The target is a DinB-like domain-containing protein from an unclassified Solibacillus.

Target sequence: MLLEKKSVIAHLEYSIDWVESLIELNENDWRKPVGLDKWSVAEVIGHFKPWDEFILNQRVPYLFQQAGLPKAPDTNILNNESAKISRENTKEFIIKEFVNARKRLVKNLTEVKDEFWEDEFMLGSFEFTLASYFNGLKEHDIKHFQQIAGVVDIEW

Starting binder sequence: LEREIDAIERRLREEPGRFSADELERHARRLLEYHEATAASPRRSEHLRRTSEVHRLILEALELSPINDEARRAILEILKKVALRMAFDGAN

Backbone model:
């Protein structure tokens, strides 16, 4: 397995374990904002599912099929909907939804052949590979997980 | 930081092609900081739109300015990070 692919998969697998460990947070910490005028821990965790599903269903399959990339969803709509779902549902439900969506993404990415991880594609004005694209996802994940770790007593 | 991004945007619109490599690198890094500082914000669409516009303006200034290849590559790497962060935050 290509080293960069292995690194991305290892990160995604670790993120599943780490988010599962958040089940131990009490309700006050689970609902605590990650900063002034920012989402709660619940809302941050909850927003990953629809974006992971978009990447799995509407981005990755089209990178190598010449069909052109589907439009990204409206950010306001997706984020407001996921935030509402996070406020209206239990910690257990939201964590389960994260884990299920991310496991599906991990399975799909593992099955993408190593050679396709090095193929270039355009996103906006820039060239990416699957490796560089998902390194961006890794950095995005780490930023949010560090925001959570900054307000609750859990290490990332 | 929002006021700084406003000043950067205004200057990019008024004086394209008059930036040094150091200025454009600084602007690109400030834009990355702005995008990251607005993570998990309820006003995310507004911040993404501004980030996208300033990103475009820096790319234009980079095209118009006489900057050596090494400096250009360094600035483009920062702008590539911004583009990628916007993609995961739903700006695409």
């Amino acid at each position: 397995m290509l080293l960069e692919k292995k690194s991305v998969i290892a990160h995604l697998e670790y993120s599943i374990d780490w988010v599962e460990s958040l089940i131990e947070l009490n309700e006050n910490d689970w609902r605590k904002p990650v900063g002034l005028d920012k989402w709660s821990v619940a809302e941050v965790i909850g927003h990953f599912k629809p974006w992971d599903e978009f990447i799995l269903n509407q981005r990755v399959p089209y990178l190598f099929q010449q069909a052109g990339l589907p439009k990204a969803p409206d950010t306001n709509i997706l984020n407001n909907e996921s935030a509402k779902i996070s406020r209206e549902n239990t910690k257990e439900f939201i964590i389960k939804e994260f884990v299920n969506a991310r496991k599906r993404l991990v399975k799909n990415l593992t099955e993408v052949k190593d050679e396709f991880w090095e193929d270039e594609f355009m996103l906006g004005s820039f060239e990416f590979t699957l490796a560089s694209y998902f390194n961006g996802l890794k950095e995005h994940d780490i930023k949010h997980f560090q925001q959570i770790a900054g307000v609750v007593d859990i290490e990332w | 930081l929002e006021r700084e991004i406003d000043a950067i945007e205004r200057r990019l619109r008024e004086e394209p092609g008059r930036f040094s490599a150091d200025e454009l690198e600084r602007h690109a890094r400030r834009l990355l900081e702005y995008h990251e500082a607005t993570a998990a914000s309820p006003r995310r669409s507004e911040h993404l739109r501004r980030t996208s516009e300033v990103h475009r303006l820096i790319l234009e200034a980079l095209e118009l300015s006489p900057i050596n290849d090494e400096a250009r590559r360094a600035i483009l790497e920062i702008l590539k990070k911004v583009a990628l962060r916007m993609a995961f935050d739903g700006a695409n």

All structures and binding outcomes here come from computational prediction, not from measurement.

## Design 1

What happens when the binder takes A39Q in a loop and F88V in helix 4?

The pair is predicted to be neutral, so the starting design remains the parent sequence. That parent has no reliable placement on the target, leaving no old contacts to compare. In the variant, Q39 rests against target K143 and hydrogen-bonds through its backbone to target K38, while V88 meets target L137 and H140. These contacts bring no clear overall gain.

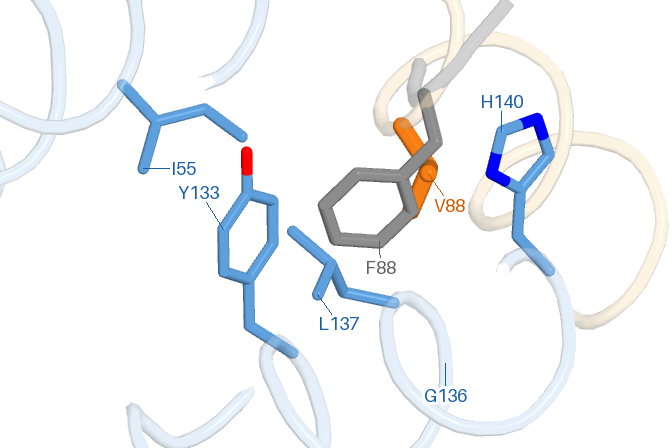
F88V beside target I55, Y133, G136, L137 and H140, with the old side chain in gray, the new one in orange and target residues in blue. Here and below, any dashes link polar atoms that lie close in one sampled model; the text follows the consensus of the predictions, so the two can differ.

## Design 2

How does the binder respond to A83S and R85N, both in helix 4?

The modelled interaction gets weaker, and neither mutation is kept. With no dependable pose before or after, contacts cannot explain this. Serine and asparagine both favor helices less than the residues they replace, which may contribute.

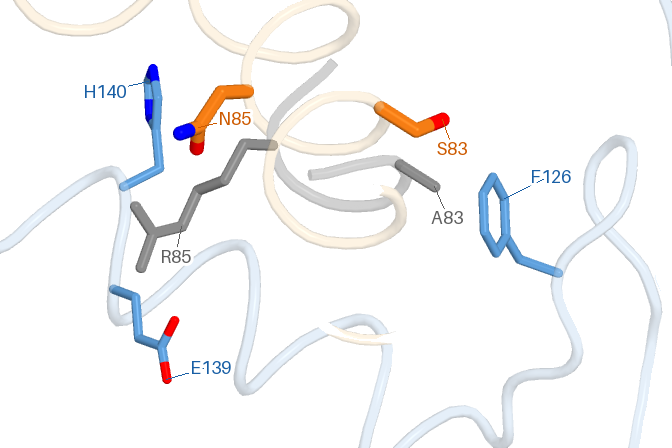
A83S and R85N with target F126, E139 and H140.

## Design 3

What follows from E36N in helix 2 together with L79H in helix 4?

This combination is predicted to be deleterious and is dropped. It removes a negative charge and makes a hydrophobic position more polar, but the binder still finds no settled position, and the two effects cannot be separated.

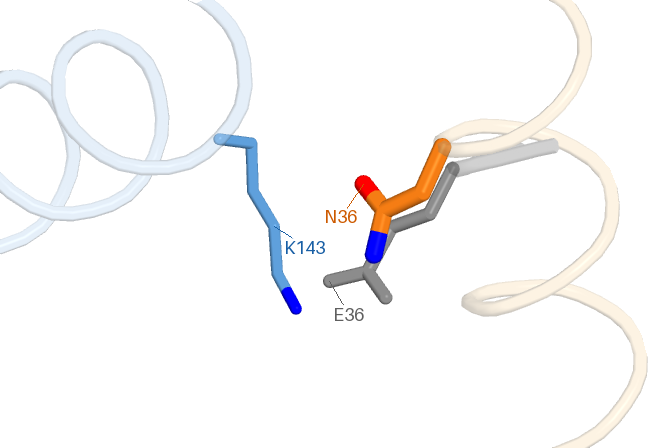
E36N near target K143.

## Design 4

What does K80A do in helix 4?

It is predicted to destabilize the complex, so K80 stays. Alanine lacks both lysine's charge and its long aliphatic stem. Either could matter, though neither version docks reliably enough to tell.

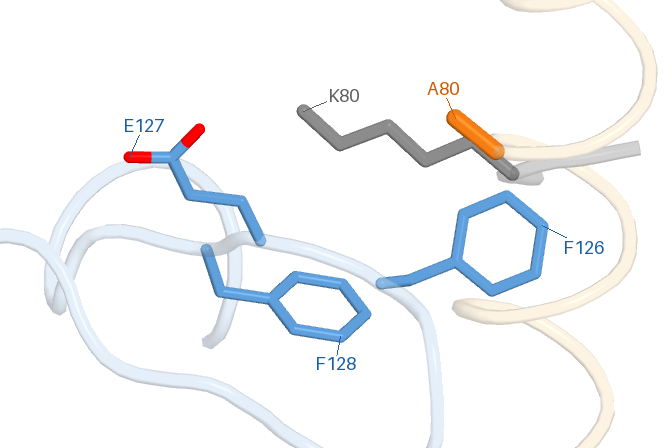
K80A with target F126, E127 and F128.

## Design 5

How does L84R, also in helix 4, compare with the parent sequence?

The modelled interface deteriorates, and L84 is retained. The pose remains uncertain. One possibility is that this position needs to be buried, which is costly for a charged side chain.

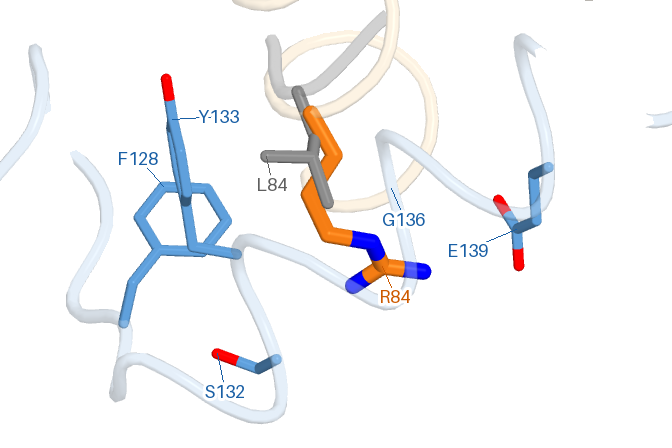
L84R among target F128, S132, Y133, G136 and E139.

## Design 6

What is the effect of A39L on its own?

The modelled interaction gets much stronger, and this design becomes the parent sequence. The previously unplaced binder now has a defined pose. L39 packs against target K143, H144 and Q147, and its backbone hydrogen-bonds to target K38 and Q147.

Although these partners are polar, their carbon stems and ring faces offer surface for a nonpolar side chain. Leucine probably covers an area that alanine cannot reach, anchoring the loop.

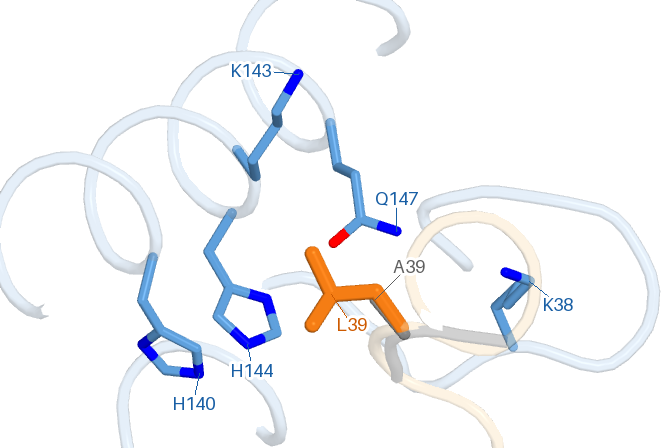
A39L with target K38, H140, K143, H144 and Q147.

## Design 7

What comes of adding lysines through E36K in helix 2 and L59K in helix 3?

Together they are predicted to be strongly deleterious, and both are discarded. In the parent, E36 only grazes target K143, and L59 lies at the edge of target S125 and F126. The variant loses its defined pose. Repulsion between K36 and target K143 is plausible, as is the loss of hydrophobic support from L59, but neither is tested alone.

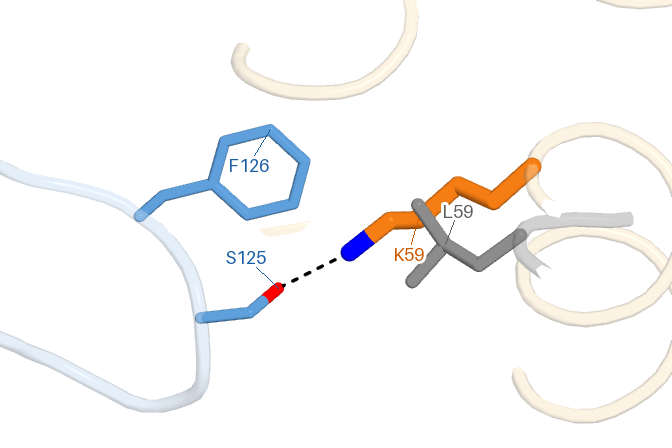
L59K near target S125 and F126.

## Design 8

How does the loop fare with L39Y?

Tyrosine is predicted to destabilize the complex greatly, so L39 stays. Leucine's packing on target K143, H144 and Q147 and the accompanying backbone hydrogen bonds give way to an uncertain pose. With alanine apparently too small, tyrosine may be too bulky or rigid, suggesting that the site selects for shape as well as size.

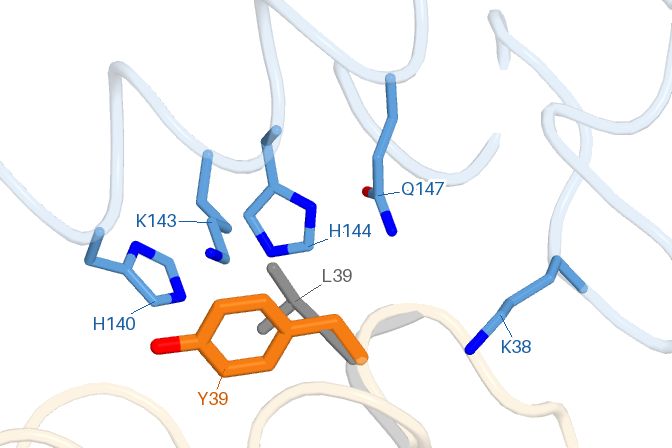
L39Y with target K38, H140, K143, H144 and Q147.

## Design 9

What results from S41F in the loop combined with L79G in helix 4?

The modelled interface deteriorates sharply, and the parent sequence is unchanged. S41 only brushes target D37, K38 and W39, whereas F41 packs against D37 and K38. Binder position 79 makes marginal contact with target F126 either way.

These contacts do not account for the decline. Glycine may weaken helix 4, or phenylalanine may strain the loop.

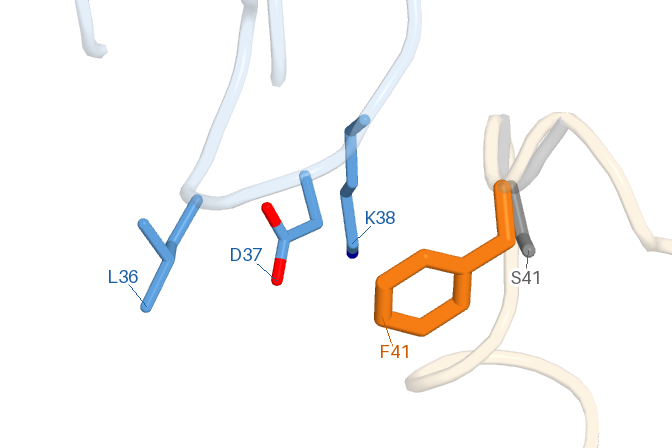
S41F beside target L36, D37 and K38.

## Design 10

What changes with R85Q in helix 4?

The mutation is predicted to be beneficial and joins the parent sequence. R85 forms a salt bridge with target E139, while Q85 instead hydrogen-bonds to the backbone of target G136. Binder K81 takes over the pairing with E139. Packing is lost between binder A40 and target K38, and between binder L76 and target F126.

Glycine leaves the target's backbone accessible, and glutamine seems to have the reach and hydrogen-bond donor to use it while a neighbor supplies the charge.

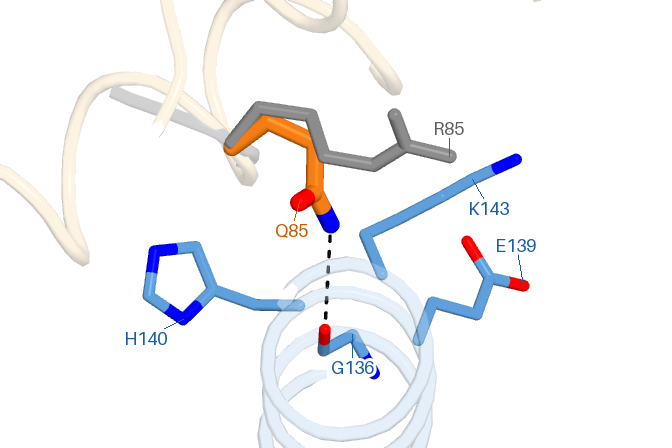
R85Q with target G136, E139, H140 and K143.

## Design 11

What happens with A40G and N92D, one in the loop and one at the binder's C-terminus?

The modelled interface improves, and both are carried forward. G40 keeps the backbone-to-backbone hydrogen bond with target W39 but gives up alanine's packing there, and binder P42 now rests against W39. N92 lightly touches target R59, A72 and G124, whereas D92 has no persistent partner in this design.

Glycine may let the loop settle more comfortably, but the gain cannot be assigned to either mutation.

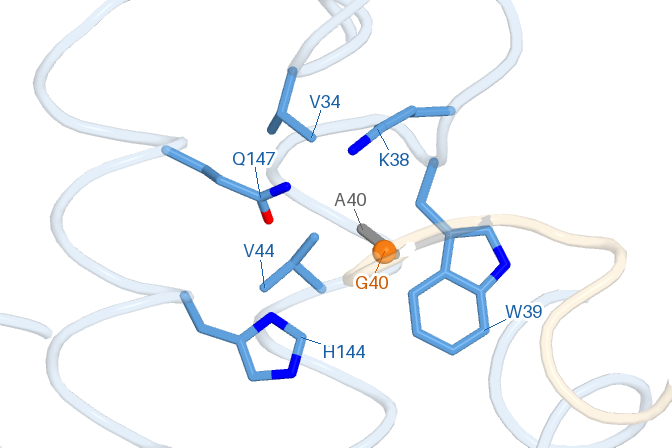
A40G with target V34, K38, W39, V44, H144 and Q147.

## Design 12

How does Q85D perform in helix 4?

The modelled interaction gets weaker, so Q85 is kept. Aspartate gains a salt bridge with target K143 but loses the hydrogen bond to the backbone of target G136. It is shorter, cannot donate that bond, and brings negative charge near target E139. Both residues that form salt bridges here, arginine and aspartate, fare worse than glutamine, suggesting that the backbone bond is worth more.

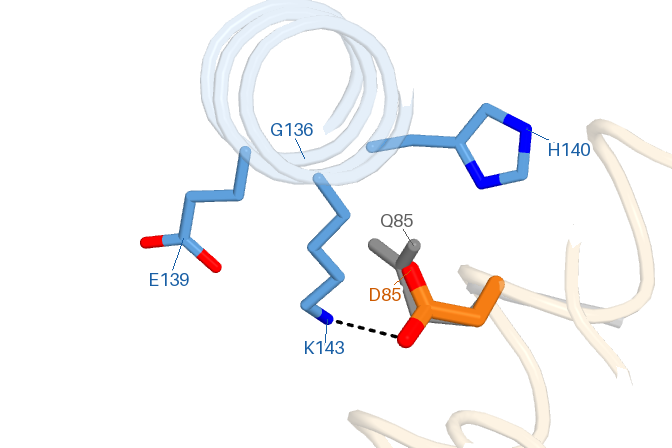
Q85D with target G136, E139, H140 and K143.

## Design 13

What does A87H do in helix 4?

It is predicted to stabilize the complex and enters the parent sequence. A87 scarcely reaches target R59 and L123. H87 packs against and hydrogen-bonds to target R59 and Y133, and its backbone also bonds to R59. A ring with polar nitrogens plausibly suits partners that combine flat surfaces with hydrogen-bonding groups.

Helix 3 of the binder adjusts too. R44 replaces S45 in packing on target T75, and the backbones of both gain hydrogen bonds to target N76.

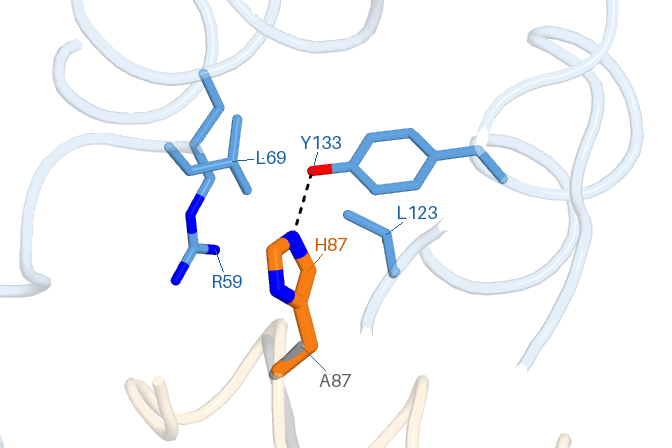
A87H with target R59, L69, L123 and Y133.

## Design 14

What follows from reversing a charge in helix 4 with D89R?

The reversal is predicted to be highly deleterious, and D89 stays. Aspartate hydrogen-bonds to target H140 and, through its backbone, to target T75. Arginine loses both bonds and merely skims target W51. Binder R44 also loses its hold on target T75 and N76, and binder S45 loses its bond to the N76 backbone. A short acceptor appears to fit here, while a long positive side chain may force the binder to shift.

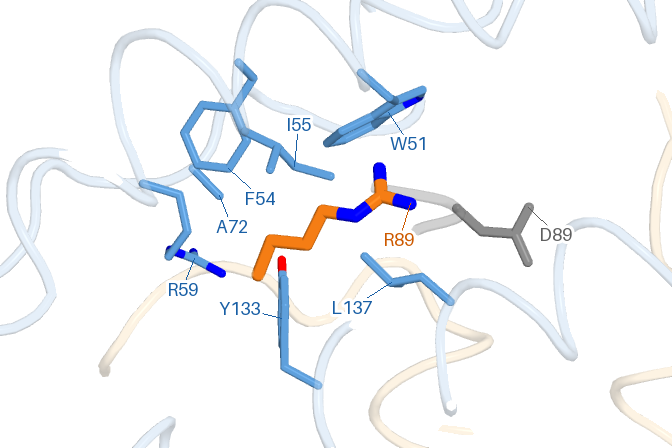
D89R, with the old binder overlaid on the new pose, among target W51, F54, I55, R59, A72, Y133 and L137.

## Design 15

How does the loop respond to P42Y?

The mutation is predicted to destabilize the complex and is not adopted. P42 packs on target K38 and W39. Y42 keeps these partners, adds packing and a backbone-to-backbone hydrogen bond with target D37, and bonds to target E43. Binder H87 also gains packing on target L123.

However, binder R44 leaves target T75, and the backbone bonds from R44 and S45 to target N76 disappear. Proline's rigidity may position the start of helix 3, which could outweigh the local gains.

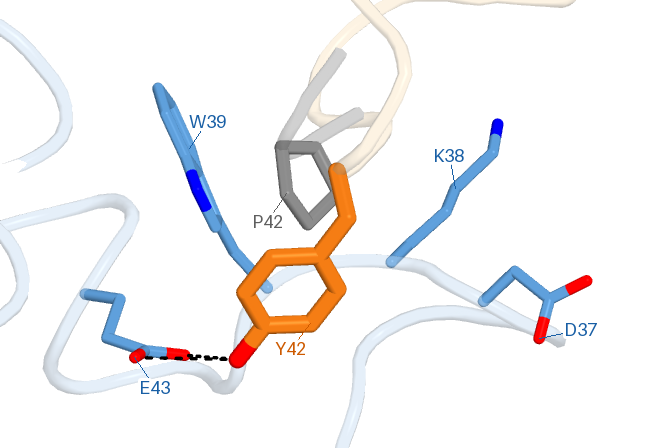
P42Y with target D37, K38, W39 and E43.

## The resulting binder

The best design overall is design 13, which carries A39L, A40G, R85Q, A87H and N92D. Its modelled interaction is far stronger than that of the starting design, and its interface is predicted with confidence.

Final binder sequence: LEREIDAIERRLREEPGRFSADELERHARRLLEYHEATLGSPRRSEHLRRTSEVHRLILEALELSPINDEARRAILEILKKVALQMHFDGAD

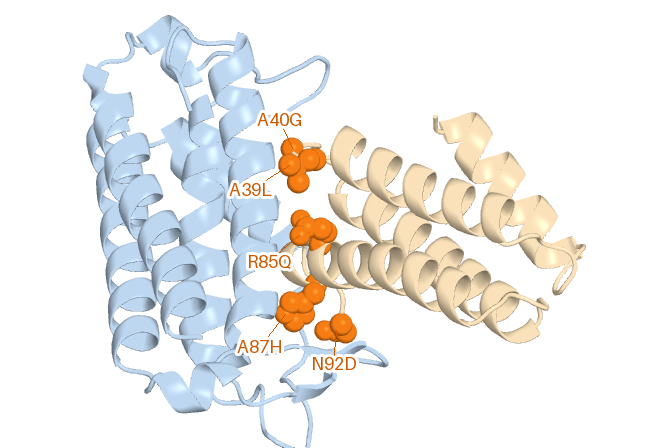
The whole final complex, with the target in pale blue, the binder in pale orange and side chains that differ from the start as orange spheres.

## What this target wants

The predictions favor a medium-sized aliphatic anchor at binder position 39, where leucine lies against target K143, H144 and Q147. The following loop does well with G40 bonded to the backbone of target W39 and with P42 resting on target K38 and W39. Binder R44, S45 and L48 then engage the target's T75 and N76 segment.

Along helix 4, the models favor hydrophobic packing bordered by well-placed polar groups. Binder L84 covers target F128, Y133 and G136, while F88 contacts target I55, Y133, G136, L137 and H140. Binder H55, K80 and A83 pack on target F126, and K80 also bonds to the backbone of target E127. The preferred polar residues are a neutral donor at 85 for the target G136 backbone, histidine at 87 for target R59 and Y133, and aspartate at 89 for target H140.

In the final model, binder E36 forms a salt bridge with target K143, and D92 contacts target K71 and A72, though neither position is tested alone.

The predictions argue against alanine or tyrosine at 39, tyrosine at 42, alanine at 80, arginine at 84 or 89, and charged residues at 85. They also disfavor gaining local contacts at the expense of the hold on target T75 and N76.